Interviewer: The surface this antibody Fv covers is a pair of helices and their connecting loop, on a toxin Cry1Ac domain D-VI-related protein from Enterococcus hirae.

The target sequence is: MTVNAAQQVTVSDSTVRNAVEAVNNLFTDNTYTTLSPNTTTETIKEARTLILKAVGKCDIVHLSNLCKKAESLLLESTNSVDSAVLNAVEAVNNLFTDNT

The starting design is: VH: QVQLVQSGAEVKKPGASVKVSCKASGYTDSFYLSHWVRQAPGQGLEWMGRIFPDDGDTKYAPRLQDRVTMTRDTSTSTVYMELSSLRSEDTAVYYCAREDLGPEPYALYWGQGTTVTVSS VL: DVVMTQSPLSLPVTLGQPASISCKSSQSVTDSNGNTFLNWFQQRPGQSPRRLIYEASNRDSGVPDRFSGSGSGTDFTLKISRVEAEDVGVYYCMQEGPDSDTFGQGTRLEIK

Modelled complex:
Amino acid sequence: MTVNAAQQVTVSDSTVRNAVEAVNNLFTDNTYTTLSPNTTTETIKEARTLILKAVGKCDIVHLSNLCKKAESLLLESTNSVDSAVLNAVEAVNNLFTDNT
Amino acid sequence: QVQLVQSGAEVKKPGASVKVSCKASGYTDSFYLSHWVRQAPGQGLEWMGRIFPDDGDTKYAPRLQDRVTMTRDTSTSTVYMELSSLRSEDTAVYYCAREDLGPEPYALYWGQGTTVTVSS
Amino acid sequence: DVVMTQSPLSLPVTLGQPASISCKSSQSVTDSNGNTFLNWFQQRPGQSPRRLIYEASNRDSGVPDRFSGSGSGTDFTLKISRVEAEDVGVYYCMQEGPDSDTFGQGTRLEIK
Repeated sequence: MTVNAAQQVTVSDSTVRNAVEAVNNLFTDNTYTTLSPNTTTETIKEARTLILKAVGKCDIVHLSNLCKKAESLLLESTNSVDSAVLNAVEAVNNLFTDNT
Repeated sequence: QVQLVQSGAEVKKPGASVKVSCKASGYTDSFYLSHWVRQAPGQGLEWMGRIFPDDGDTKYAPRLQDRVTMTRDTSTSTVYMELSSLRSEDTAVYYCAREDLGPEPYALYWGQGTTVTVSS
Repeated sequence: DVVMTQSPLSLPVTLGQPASISCKSSQSVTDSNGNTFLNWFQQRPGQSPRRLIYEASNRDSGVPDRFSGSGSGTDFTLKISRVEAEDVGVYYCMQEGPDSDTFGQGTRLEIK
């Protein structure tokens, strides 16, 4: 398991391995562009806890920035659904309020 | 956002112990690591140790490991530092600090400091 | 235990002029992957410390860009490009280790 080739560290340390694995599991692959279907606010919180255990042993800021990215993607996904629902409700309302 | 509020100033005699608290308020869902740092009058900063409040795991500065104990109470978001067998050179301001991985990717917050005076 | 040595210990500076503070560690604080576990702190008179720089060269949030950090291995430098009145205080380097952290002895910056 690796964070990516340019940031390769030995992952024999279980603390570092746990942090890296938890962050990678937030995304579908190592491009870090698409959330895993299982990603929630709770899995992001768990990843952050594991990163803190690795302070002084790896690139904490890189891993933390990936968690921030996951959090932003999760929020965007939620907002898109809310907007679609609001638009649908408004469209239905317009159909019924134009009957006069 | 996160505020760290420490317990009040203490005056102690040599040989006693002191327990300083550091309570976090505001955003409570943060994932964090707490440090204790002290500063004797007119002197520099000295790292004393750290605690992970989630599981209570600790690391202490080698010079202090025989006398320092750090604990936490997760129900009140409070961490504690206890220093035993006090000496006059333990007179200092004691700071808690919190490394936090929340909305800010790598935040560091500080308490206001607690003055501990050890006088014969 | 990693010993951090700062120089100078006292740094009088004319307002608007640059300042430079050196920090040397007794052993490398840069790992084999290039990660550097070196921080810089500022403590203004009567205040709690404030982190300025993490991982040798990254400015913390809200830190003015006149502050910059550089170095690797055992030799590190904090620079202030133009000293302002609010920069008065004591500056500390600190290494982060897996078992313990250590501060340098501090550099007092004063306006002369």

What does that surface offer?

Designer: Basic residues, including K45, R48, K53, K57 and K68, alongside hydrophobic I51, L52, V55, I60 and V61. Antibody residues are marked heavy or light and numbered sequentially along each chain; unmarked residues are the target's. All structures and binding outcomes here come from computation, not measurement.

Interviewer: Does light E55I outperform the starting design?

Designer: No, it is predicted to underperform. The CDR-L2 glutamate sits near D59, so removing its like charge looks attractive, but the isoleucine variant has no reliable pose to explain the loss.

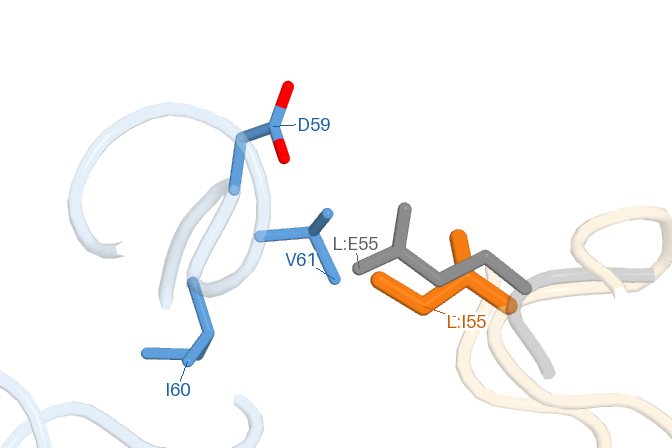
Light E55I is overlaid on the earlier pose, with the old side chain gray, the new one orange, and target D59, I60 and V61 blue. Dashes in these pictures mark polar contacts in a single prediction; the text counts only contacts that most of the models share.

Interviewer: Is light P98E an improvement on the incumbent, our best design so far?

Designer: No, the predictions are roughly equal. Either residue rests against K57 from CDR-L3. Glutamate also approaches the negative D13, while heavy P105 picks up N65, so the effects may cancel.

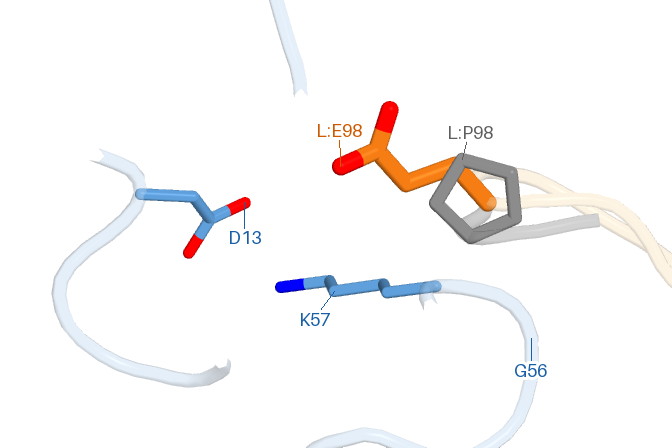
Light P98E is shown with target D13, G56 and K57.

Interviewer: Judge heavy Y106I: does binding drop?

Designer: Yes, predicted binding drops. The CDR-H3 tyrosine lies against I60 and V61. Isoleucine may cover them less well than a broad ring, though this variant's placement is uncertain.

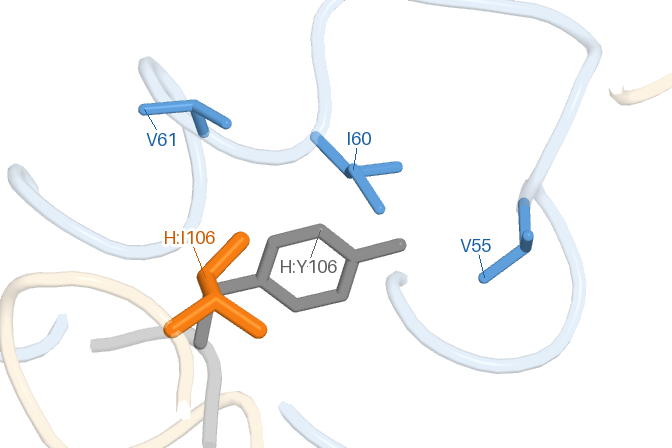
Heavy Y106I is shown with target V55, I60 and V61.

Interviewer: Might light F37S bind more poorly?

Designer: No, similar binding is expected. The CDR-L1 phenylalanine spans G56, K57 and C58, whereas serine reaches only G56. New hydrogen bonds may compensate, linking the heavy G102 backbone to K68 and light N35 to the K57 backbone. The starting design stays.

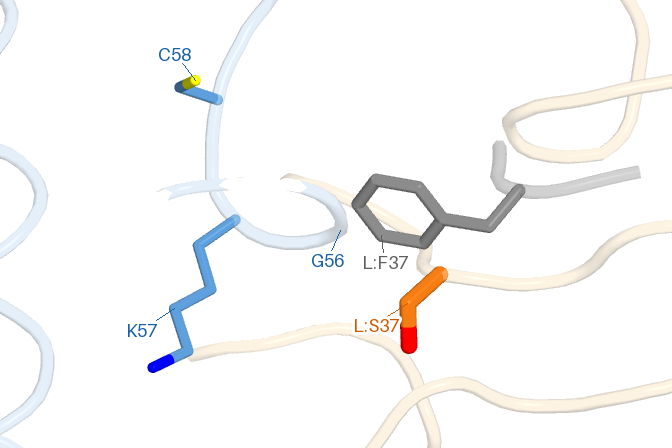
Light F37S is shown with target G56, K57 and C58.

Interviewer: Does heavy G102D lose or gain affinity?

Designer: It gains predicted affinity and becomes the incumbent. The CDR-H3 glycine only grazes R48; aspartate lies against it and forms salt bridges with R48 and K68. These probably outweigh repulsion from nearby E71 and the lost contact between heavy F31 and R48.

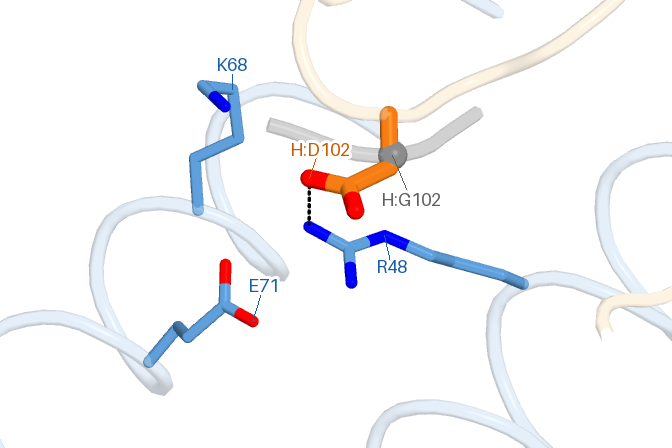
Heavy G102D is shown with target R48, K68 and E71.

Interviewer: Tell me if heavy F52L compromises binding.

Designer: Yes, modelled binding is compromised. Leucine keeps this CDR-H2 position's contacts with L52 and K53, and heavy F31 regains R48. But heavy D102 loses R48, heavy P105 loses its hydrogen bond to S64, and heavy K59 approaches the positive K57. The ring may help seat the whole interface.

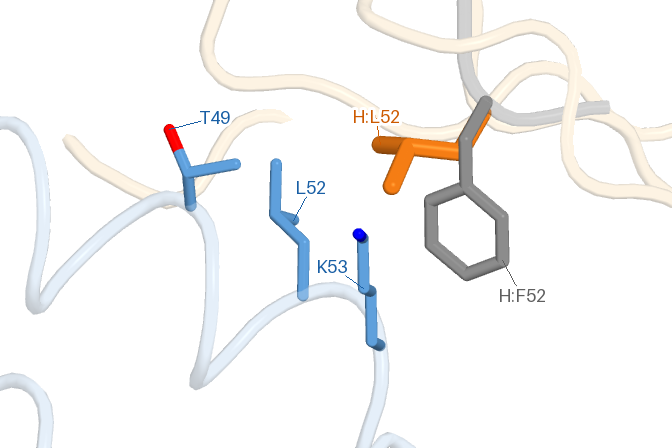
Heavy F52L is shown with target T49, L52 and K53.

Interviewer: Does light D31Y outperform the incumbent?

Designer: No, it underperforms badly in the prediction. The CDR-L1 aspartate only brushes K57. Tyrosine adds bulk and removes a complementary charge, but without a trustworthy pose the cause stays open.

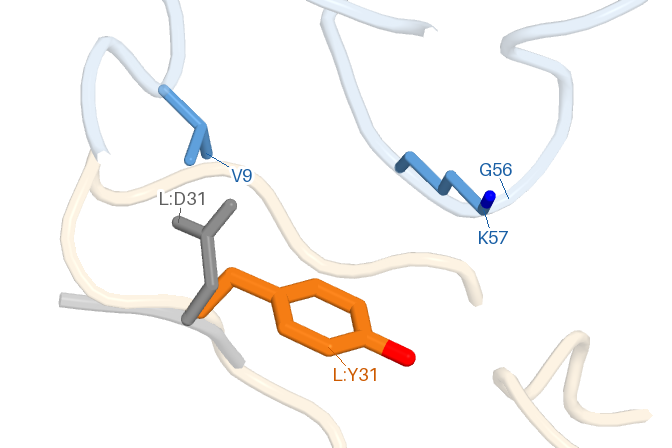
Light D31Y is overlaid on the earlier pose, with target V9, G56 and K57.

Interviewer: Is heavy E99L an improvement?

Designer: Yes, a large predicted improvement, and it is carried forward. The CDR-H3 glutamate skims L52 and V55; leucine skims those and I60. Heavy P105 also settles against S64, and light E55 against V61. With such faint direct contacts, the benefit may come from no longer burying a charge beside hydrophobic residues.

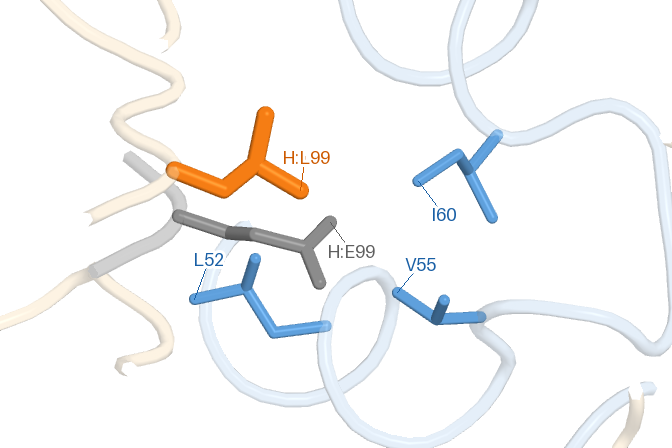
Heavy E99L is shown with target L52, V55 and I60.

Interviewer: Judge heavy D57E: does binding drop?

Designer: No, computed binding holds steady. Both acids form a salt bridge from CDR-H2 to K53, so extra length seems to add nothing. Aspartate stays.

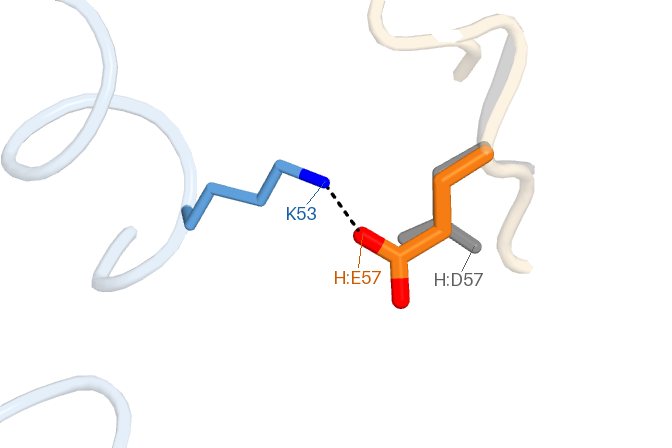
Heavy D57E is shown with target K53.

Interviewer: Might light F37E bind more poorly?

Designer: Yes, poorer binding is expected. The ring's contact with G56, K57 and C58 gives way to a glancing touch on C58 and D59, and heavy L101 loses S64. Since serine is tolerated in an earlier design, the trouble may be placing negative charge near D59.

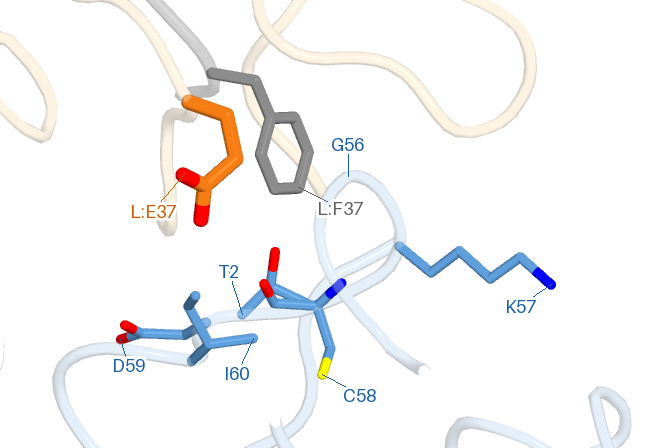
Light F37E is shown with target T2 and G56 through I60.

Interviewer: Does heavy F52Y lose or gain affinity?

Designer: Neither, by prediction, so phenylalanine stays. Tyrosine keeps L52 and K53 while giving up the incumbent's contact with T49. Set beside leucine's result, this suggests the aromatic ring is what matters.

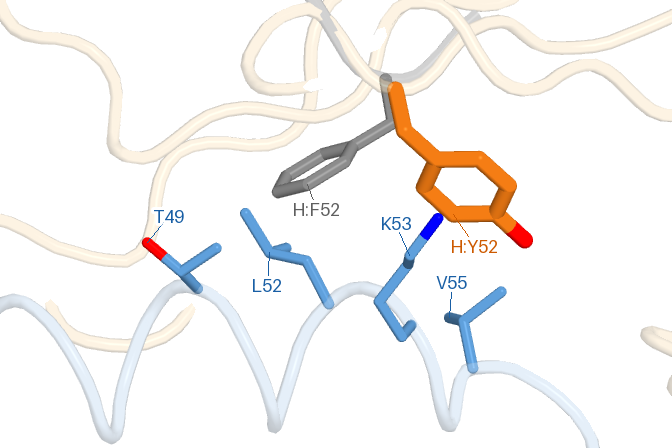
Heavy F52Y is shown with target T49, L52, K53 and V55.

Interviewer: Tell me if heavy P105E compromises binding.

Designer: Yes, predicted binding is severely compromised. Proline nestles against S64 and hydrogen-bonds to it through the backbone. The glutamate variant cannot be placed with confidence, but proline's rigidity may be needed to shape CDR-H3.

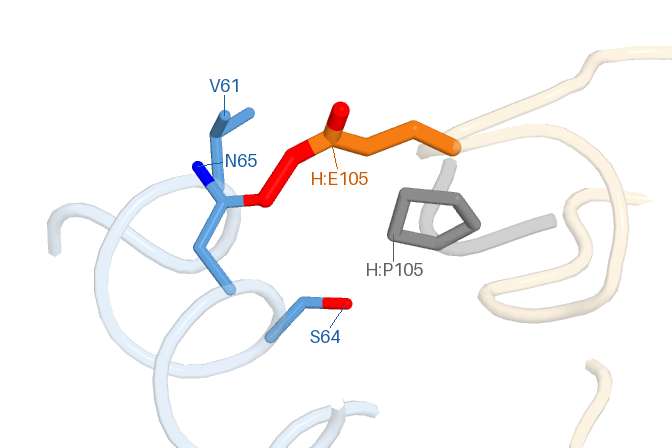
Heavy P105E is shown with target V61, S64 and N65.

Interviewer: Does light E55N outperform the incumbent?

Designer: No, it is modelled to underperform. Glutamate now leans on V61, which the shorter asparagine scarcely reaches. That cannot explain isoleucine's earlier loss, so the contacts leave the preference for glutamate near D59 unresolved.

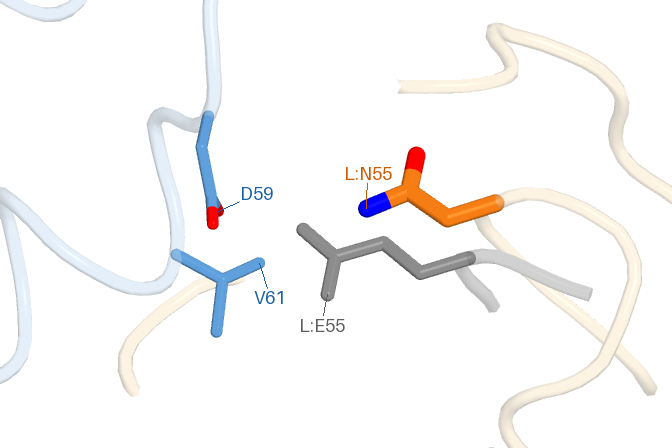
Light E55N is shown with target D59 and V61.

Interviewer: Is heavy F31V an improvement?

Designer: Yes, a predicted improvement, making it the incumbent. Phenylalanine in CDR-H1 contacts K45 and R48; valine adds T49 and L52. Heavy L33 gains L52, heavy R50 gains V55, and heavy D102 is no longer close to E71. The smaller side chain may let the heavy chain sit more snugly on the helix.

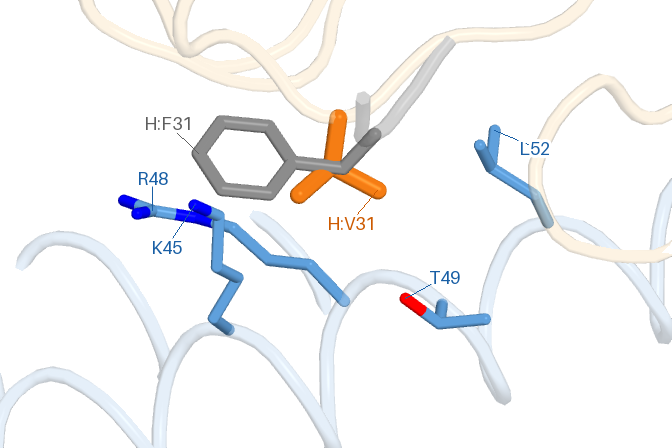
Heavy F31V is shown with target K45, R48, T49 and L52.

Interviewer: Judge heavy D57E on this incumbent: does binding drop?

Designer: No, it again holds steady in the prediction. The K53 salt bridge persists, and heavy R50 loses V55 at no evident cost. Aspartate is retained.

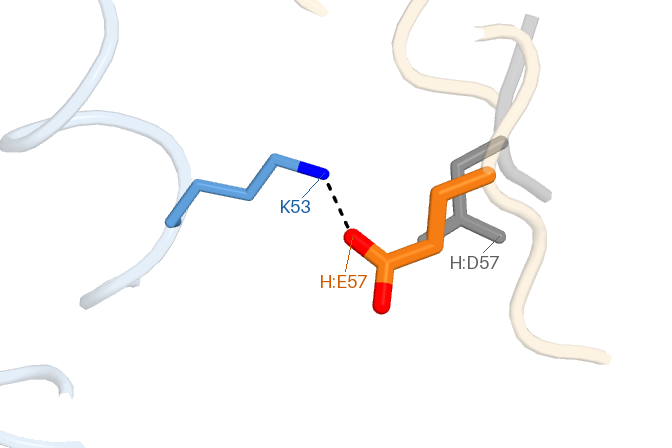
Heavy D57E is shown beside target K53.

Interviewer: Might heavy P105G bind more poorly?

Designer: Yes, far poorer binding is expected. Glycine keeps the backbone hydrogen bond to S64 but loses proline's snug fit against S64 and N65, and the heavy P103 backbone loses its bond to K68. As with glutamate, losing the ring may loosen the loop.

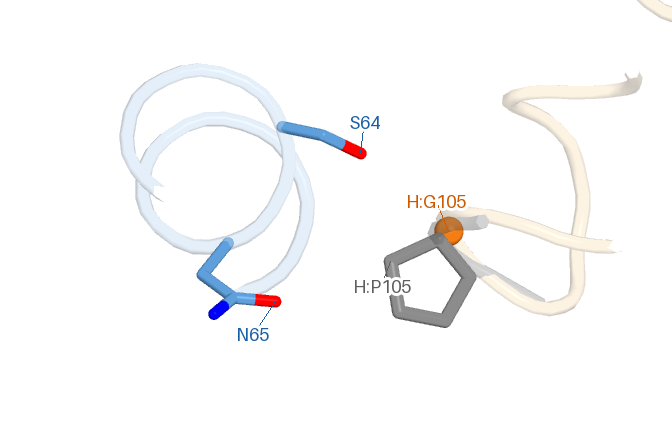
Heavy P105G is shown with target S64 and N65.

Interviewer: Does heavy Y106F lose or gain affinity?

Designer: It loses predicted affinity. The ring still covers I60 and V61, although heavy P105 slips off N65. Neither phenylalanine nor isoleucine matches tyrosine, which hints at a role for the hydroxyl that the contacts don't reveal.

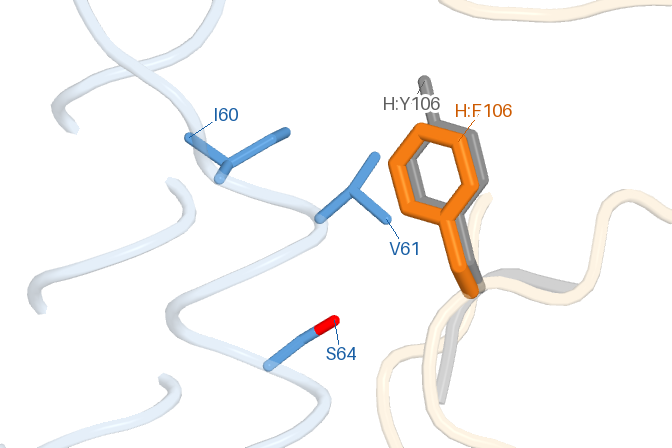
Heavy Y106F is shown with target I60, V61 and S64.

Interviewer: Tell me if heavy L101F compromises binding.

Designer: Yes, computed binding suffers greatly. Phenylalanine keeps leucine's contacts with R48, I51 and L52 and adds S64. But heavy P105 loses its S64 hydrogen bond while meeting K68, heavy D102 no longer lies snugly against R48, and heavy R50 loses V55. The larger ring probably pushes CDR-H3 out of position.

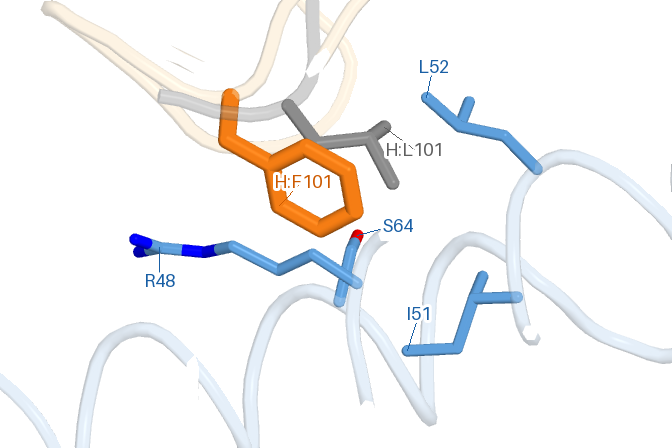
Heavy L101F is shown with target R48, I51, L52 and S64.

Interviewer: Which design is best overall?

Designer: The one carrying heavy G102D, heavy E99L and heavy F31V, with no light-chain mutation. It is predicted to bind far better than the start.

Its sequence is: VH: QVQLVQSGAEVKKPGASVKVSCKASGYTDSVYLSHWVRQAPGQGLEWMGRIFPDDGDTKYAPRLQDRVTMTRDTSTSTVYMELSSLRSEDTAVYYCARLDLDPEPYALYWGQGTTVTVSS VL: DVVMTQSPLSLPVTLGQPASISCKSSQSVTDSNGNTFLNWFQQRPGQSPRRLIYEASNRDSGVPDRFSGSGSGTDFTLKISRVEAEDVGVYYCMQEGPDSDTFGQGTRLEIK

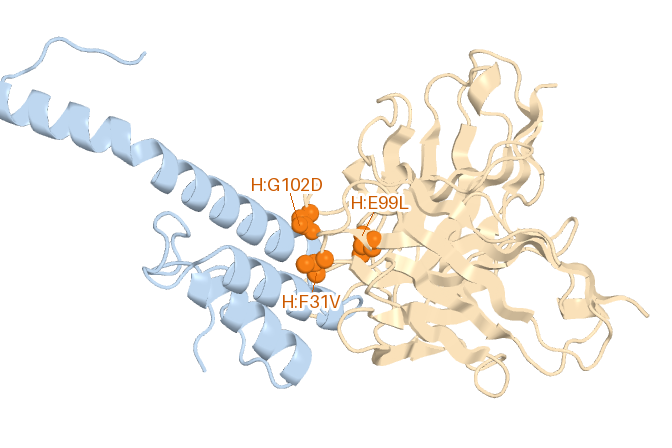
The final complex shows the target in pale blue, the binder in pale orange and the mutated side chains as orange spheres.

Interviewer: What does this target want from a binder?

Designer: The predictions favor acids facing its basic residues: heavy D102 at R48, heavy D29 at K45, and heavy D55 and D57 at K53, with glutamate equally acceptable at heavy 57. Beside its hydrophobic residues they favor leucine at heavy 99 and 101 and tyrosine at heavy 106. They also prefer compact valine at heavy 31, an aromatic ring at heavy 52, and proline at heavy 105 against S64 and N65.

They disfavor glutamate at heavy 99 or light 37, a bulky ring at heavy 101 or light 31, and replacing heavy P105. They also favor keeping light E55 despite nearby D59, so an apparent charge clash is not reason enough for a mutation.